Target, an anti-sigma factor antagonist from a Leptospiraceae bacterium: MNQNIIPYFLDNDHGILRSNSSNVELMALVEEQESGLKIRFHGSLGLENHRELRRVLEDVLARTSRNQILVDLSRVTSISSSGFGALVDFRHRLQGSQRSLRLCNLSADCRQVLHLLNLNTIFDIC

Starting design, a 70-residue minibinder: PSAEEAAERLLIIVDRMMDRGATEEELREEYRRYLRELRERGELSPEAERFLRRVIELVIKVLRKLEAQQ

The predicted pose of the binder on its target:
């Protein structure tokens, strides 16, 4: 069963996961803001969709010149090590071009996983 | 609008409703209202209806899980 993550990365546009299946596990809204680019994910970030997550993040890297990227996790119910791995890779690639990443609105459960993985010291959290 | 455009618009609307504290019932009512609007305008393709259903189903699933984590 295919899962799609299909973001539109235009000024004030939002991405929608496209799929030929009835099972949609991840959607993203990408919004240009005055302070930078905001990505709000809906769903879970894990092994089942890490390829789609990485594709969304790659599309963002290719389409935006904004220096400040905010990932809003308020609509994310869980993040596995593979989900955090994708975010670590995204952070590393942004650092290579002097761009910053902030992770915001982690649920208590997701923050606990972040700490168990010892990632609390490398992400800028809000 | 294309099916993708319709689904994107619904997601934007329901996401904003969630920011304002909307209940599951209020989200479902907005979904039904939007479907009626598109149907009355002759703009509800089967593909659009499928995408809209996927959007609201994921949004409700997320809302329920977040509430259960409290």
């Amino acid at each position: 069963m295919n899962q799609n993550i299909i973001p539109y990365f235009l000024d004030n546009d939002h991405g929608i996961l496209r799929s030929n299946s009835s099972n949609v596990e991840l959607m993203a809204l990408v919004e240009e803001q005055e302070s930078g680019l905001k990505i709000r994910f809906h769903g879970s970030l894990g092994l089942e969709n890490h390829r789609e997550l990485r594709r969304v993040l790659e599309d963002v890297l290719a389409r935006t010149s904004r220096n400040q990227i905010l990932v809003d996790l308020s609509r994310v119910t869980s993040i596995s090590s593979s989900g955090f791995g994708a975010l670590v890779d995204f952070r590393h690639r942004l650092q290579g071009s002097q761009r910053s990443l902030r992770l915001c609105n982690l649920s208590a459960d997701c923050r606990q996983v972040l700490h168990l993985l010892n990632l609390n010291t490398i992400f800028d959290i809000c | 609008p294309s099916a993708e455009e319709a689904a994107e618009r619904l997601l934007i609307i329901v996401d904003r409703m969630m920011d304002r504290g909307a209940t599951e019932e209020e989200l479902r009512e907005e979904y039904r209202r939007y479907l009626r609007e598109l149907r009355e305008r002759g703009e509800l393709s089967p593909e659009a209806e499928r995408f809209l259903r996927r959007v609201i189903e994921l949004v409700i699933k997320v809302l329920r899980k977040l509430e259960a984590q409290q």

The site spans the target's strands and loops, offering hydrophobic side chains (Phe9, Met27, Leu29), His42 and the positively charged Arg40 and Arg75. The binder, which carries every mutation, meets it with helices 1 and 3. All structures and binding effects here, however plausible, are computed rather than measured.

Variant Val62→Ile has higher predicted affinity than the starting design. Valine touches the target's Arg75, while isoleucine, one carbon larger, also reaches His42 and Gly43, probably filling spare room. The mutation is kept.

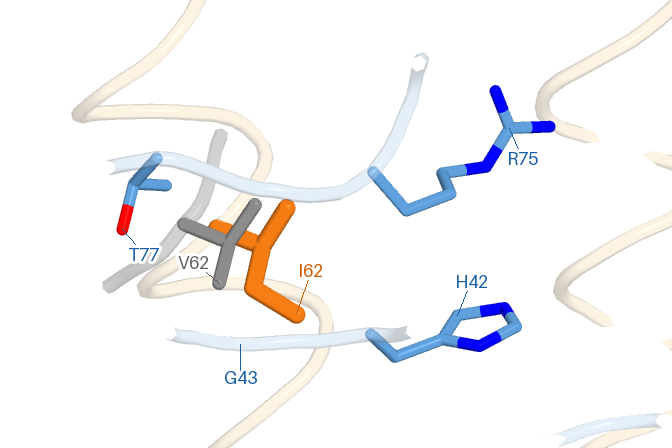
Val62→Ile beside the target's His42, Gly43, Arg75 and Thr77, with the old side chain gray, the new one orange and target residues blue. In every panel, a dashed line is a polar contact in that particular model; only those that persist from model to model count as bonds in the text.

With Glu4→Ala, predicted affinity falls. Glutamate only grazes the target's Phe9 and alanine only grazes Arg18, so the contacts offer little explanation.

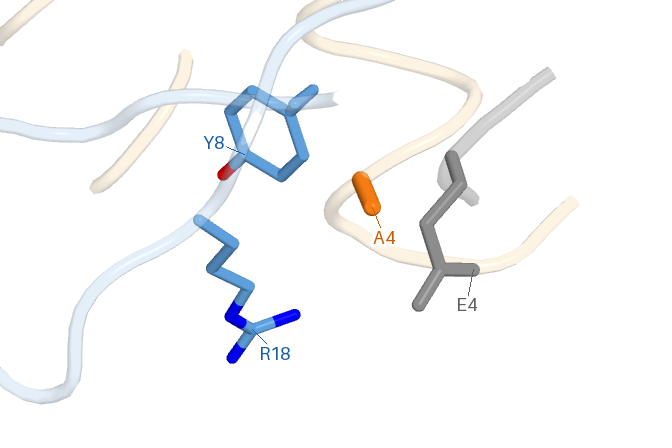
Glu4→Ala near the target's Tyr8 and Arg18.

Swapped into the best design so far, Ile12→Val, Asp15→Leu, Phe51→Leu and Leu58→Ile are predicted to impair binding severely. The binder shifts, and positions 12 and 51 leave the target's Ile5 and Leu17. Leucine cannot reproduce Asp15's salt bridges to the target's Arg40 and Arg75, a likely cost, though no mutation is isolated.

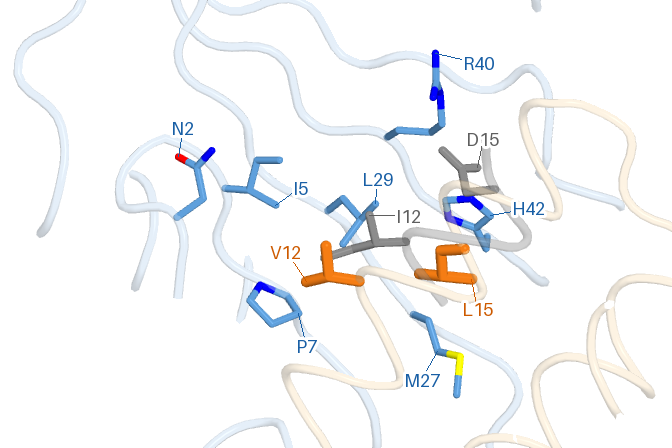
Asp15→Leu and Ile12→Val with the target's Ile5, Met27, Leu29, Arg40 and His42.

Variant Asp19→Gln has lower predicted affinity than the best design so far. Aspartate forms salt bridges with the target's Arg40 and Arg75, whereas neutral glutamine hardly meets them. The binder's Asp15 also loses its bonds to Arg75, suggesting that the two aspartates work together.

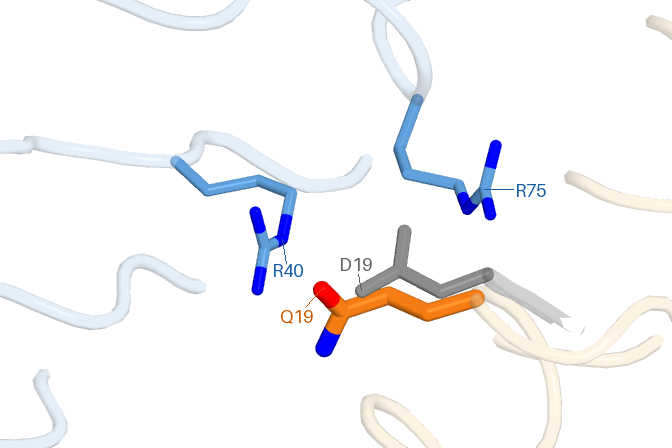
Asp19→Gln facing the target's Arg40 and Arg75.

With Ala7→Gly and Arg54→Ser, predicted affinity rises, and both are carried forward. Arginine hydrogen-bonds to the target's backbone at Ser19; serine instead bonds to the backbone of Ser22 and Val24 and nestles against them. Glycine gives up most contact with the target's Phe9, which the binder's Phe51 now reaches. Smaller side chains may allow closer seating, but neither earns the credit alone.

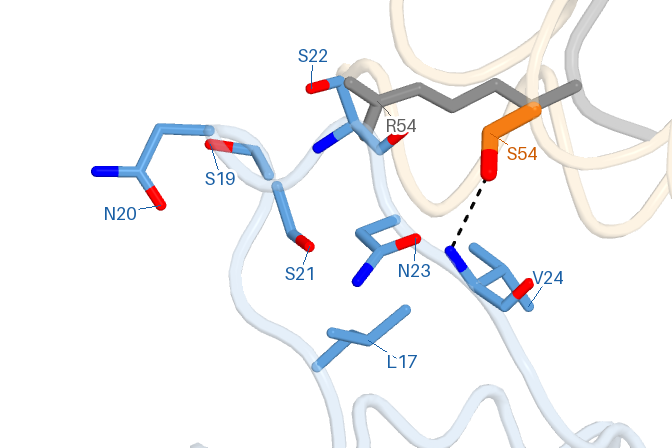
Arg54→Ser along the target's loop from Ser19 to Val24.

Introducing Glu4→Thr, Ser54→Asn, Ile62→Gln and Leu66→Trp is expected to impair binding severely. No reliable bound arrangement emerges, so there are no new contacts to read. A polar amide may fit poorly in Ile62's place by the target's His42 and Gly43, but any of the mutations could contribute.

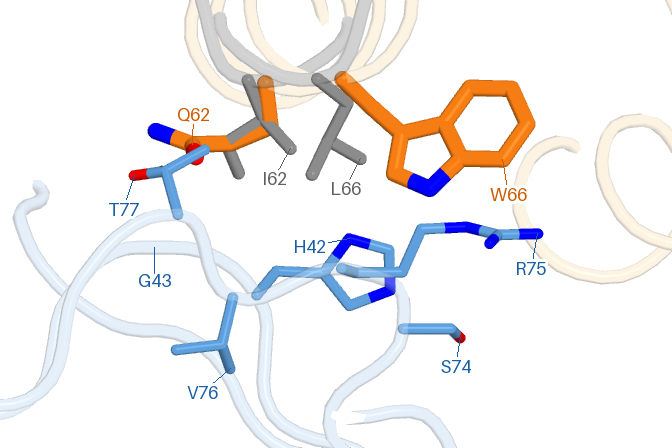
Ile62→Gln and Leu66→Trp with the target's His42, Gly43 and Ser74 to Thr77.

The variant with Val55→Ser and Ile62→Thr has much lower predicted affinity. Valine rests on the target's Phe9 and Met27, which serine merely brushes. Threonine keeps the target's Arg75 but loses His42, Gly43 and Thr77. Both mutations exchange hydrophobic bulk for a hydroxyl, probably loosening helix 3.

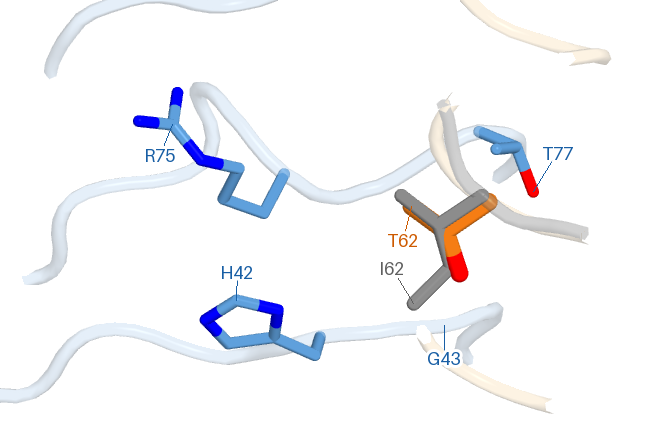
Ile62→Thr beside the target's His42, Gly43, Arg75 and Thr77.

With Leu11→Ile and Met17→Ala, predicted affinity falls sharply. Isoleucine retains leucine's contacts with the target's Phe9, Met27 and Leu29 but misses His42. Binder position 17 has no lasting target contact in either form, so the contacts hardly account for a drop this large.

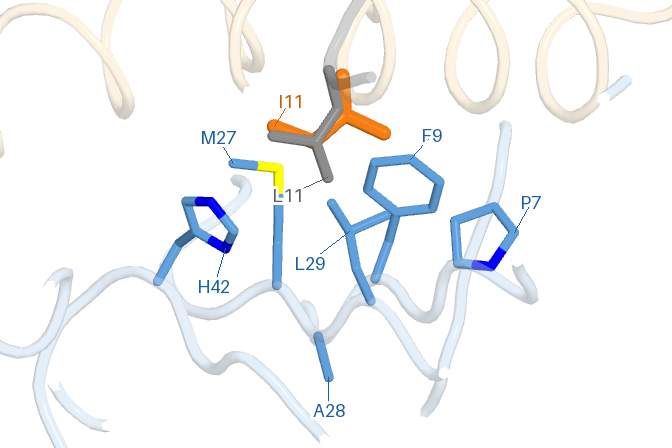
Leu11→Ile among the target's Phe9, Met27, Leu29 and His42.

Swapped in together, Asp19→Ala, Phe51→Leu, Ile62→Thr and Leu66→Ile are predicted to weaken binding greatly. Alanine forfeits the salt bridges to the target's Arg40 and Arg75, and Leu51 loses the ring's contacts with Phe9, Leu17 and Val24. Positions 62 and 66 now touch only the target's Arg75. The damage is probably shared.

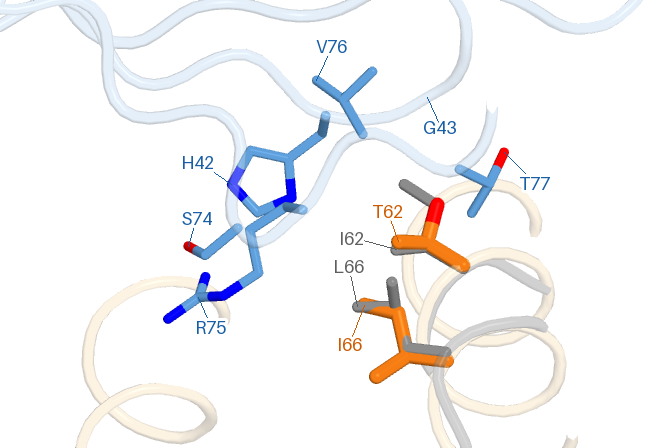
Ile62→Thr and Leu66→Ile near the target's His42, Gly43, Arg75 and Thr77.

The variant with Ala3→Val, Phe51→Tyr, Ile62→Trp and Lys65→Arg has much lower predicted affinity. Tryptophan trades the target's Arg75 and Thr77 for Glu25 and Met27, and tyrosine leaves Phe51's hydrophobic partners. Position 3 stays off the target, and position 65 stays on its Thr77. The binder shifts, perhaps because the larger rings do not fit.

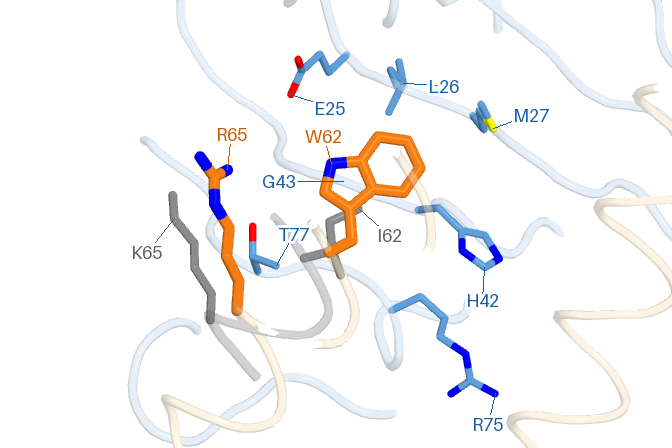
Ile62→Trp and Lys65→Arg with the target's Glu25, Met27, His42, Arg75 and Thr77.

With Gly7→Ala, Ser54→Arg, Leu58→Phe and Ile62→Val, predicted affinity falls. Phenylalanine extends leucine's reach to the target's Leu26, His42 and Gly43, but Arg54 loses serine's bonds to Ser22 and Val24, and Val62 makes only faint contact. Because the mutations at 7, 54 and 62 undo earlier gains, Phe58 itself cannot be judged.

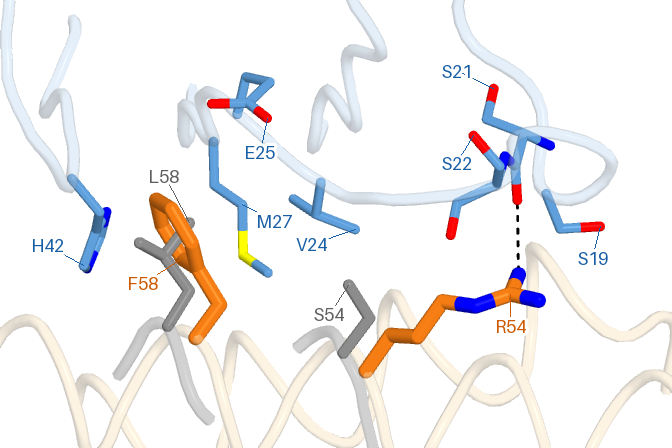
Leu58→Phe and Ser54→Arg with the target's Ser22, Val24, Glu25, Met27 and His42.

Swapped in alone, Leu11→Ile is predicted to impair binding. Contact with the target's His42 again disappears, suggesting that branching nearer the backbone suits this spot less well. The drop is milder than with Met17→Ala included, so the binder's Met17 may matter indirectly, perhaps by supporting its fold.

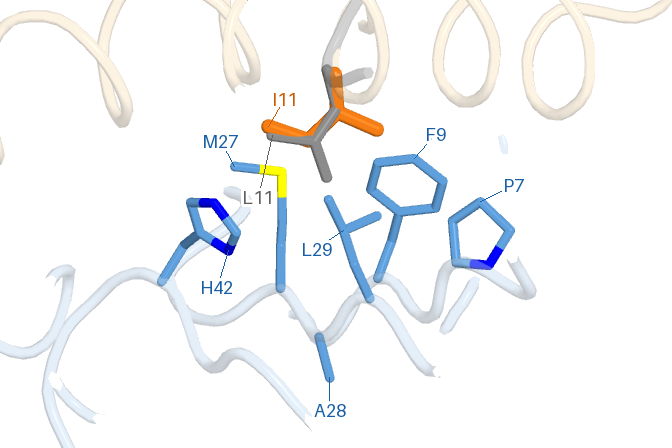
Leu11→Ile alone, with the target's Phe9, Met27, Leu29 and His42.

Variant Asp15→Met has much lower predicted affinity, and no dependable placement on the target is found. Aspartate pairs with the target's Arg40 and Arg75 and hydrogen-bonds to His42. Methionine's uncharged side chain cannot substitute, which points to Asp15 as an anchor.

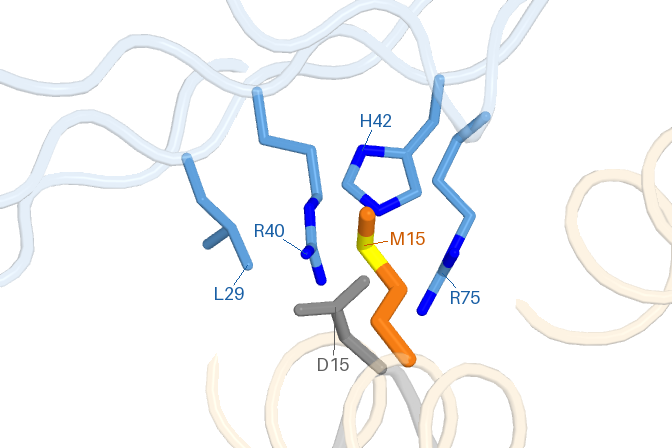
Asp15→Met, laid onto the earlier design's pose, with the target's Leu29, Arg40, His42 and Arg75.

With Glu4→Met, Glu8→Leu, Arg9→Glu and Lys65→Glu, predicted affinity rises, and all are kept. Met4 lies against the target's Pro7, Phe9 and Arg18, where glutamate made only glancing contact. Leu8 keeps the target's Pro7 and trades Phe9 for Asn2 and Ile5. Glu9 just reaches the target's Asn2, and Glu65 adds a hydrogen bond to Thr77. Covering this largely nonpolar strand with hydrophobic side chains plausibly helps, though the contributions cannot be separated.

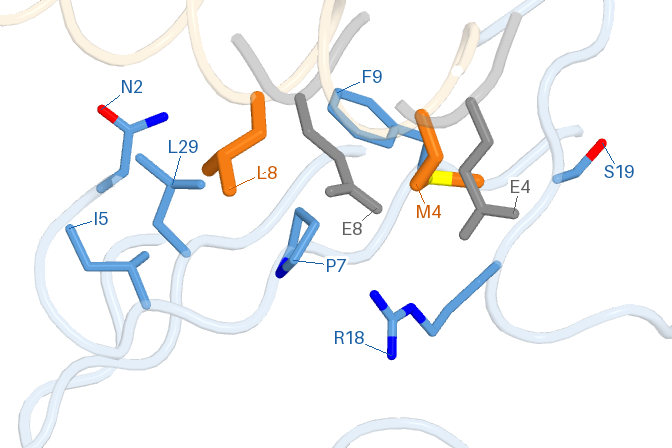
Glu8→Leu and Glu4→Met over the target's Asn2, Ile5, Pro7, Phe9 and Arg18.

Swapped into this new best design, Ser54→Glu and Leu66→Phe are predicted to impair binding. Glutamate still touches the target's Val24 but loses serine's backbone hydrogen bonds to Ser22, Asn23 and Val24. Phenylalanine spreads beyond the target's Thr77 to Ser74, Arg75 and Val76, yet that wider contact apparently does not compensate.

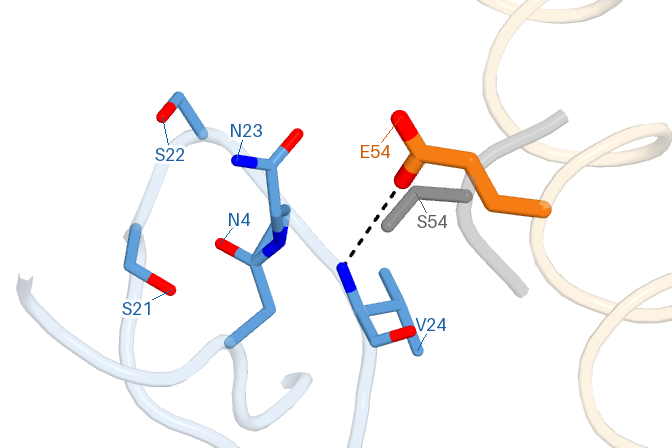
Ser54→Glu by the target's Ser21, Ser22, Asn23 and Val24.

The variant with Gly7→Trp and Leu8→Met has much lower predicted affinity. Where glycine skims the target's Phe9, tryptophan presses on Pro7, Tyr8, Phe9 and Met27, while Met8 keeps only Pro7. The binder's Met4, Ile12 and Phe51 also lose contacts, so the large ring may wedge its neighbours away.

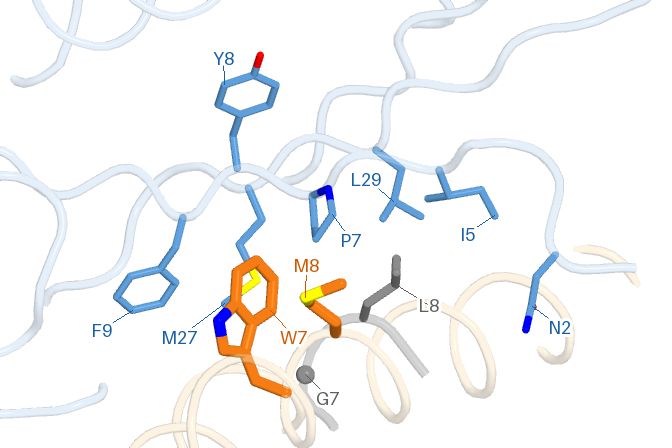
Leu8→Met and Gly7→Trp with the target's Asn2, Ile5, Pro7, Tyr8, Phe9 and Met27.

The best design overall combines Glu4→Met, Ala7→Gly, Glu8→Leu, Arg9→Glu, Arg54→Ser, Val62→Ile and Lys65→Glu. It is predicted to bind far better than the starting design, with a confidently modelled interface.

Final design: PSAMEAGLELLIIVDRMMDRGATEEELREEYRRYLRELRERGELSPEAERFLRSVIELVIKILRELEAQQ

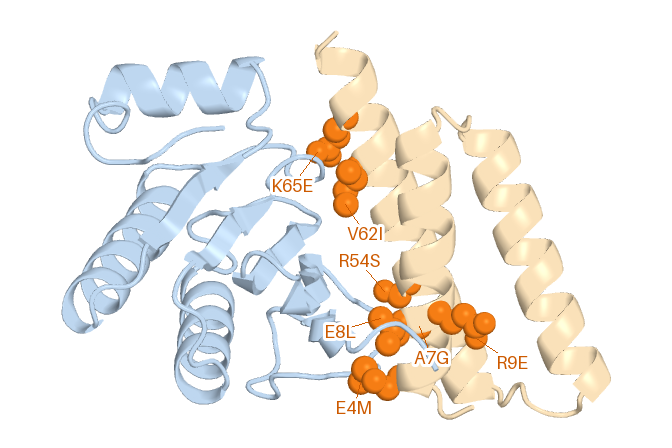
The final complex, with the target pale blue, the binder pale orange and side chains that differ from the start as orange spheres.

For this target, the predictions favor aspartates at binder positions 15 and 19, facing the target's Arg40 and Arg75, alongside closely fitted hydrophobic side chains. Leucine at 11 bridges the target's Phe9, Met27, Leu29 and His42, and isoleucine at 62 fills the space by His42, Gly43 and Arg75.

On evidence from combined mutations, they also favor keeping the binder's Phe51, Val55 and Leu58 over the target's Phe9, Val24 and Met27, with Met4 and Leu8 around its Pro7. Position 7 seems best kept small, serine at 54 suits the target's loop backbone, and glutamate at 65 can bond to its Thr77.

They disfavor neutralizing either aspartate, putting polar side chains at 55 or 62, lengthening position 54, and placing tryptophan at 7 or 62. A side chain that touches more of the target does not by itself mean tighter predicted binding.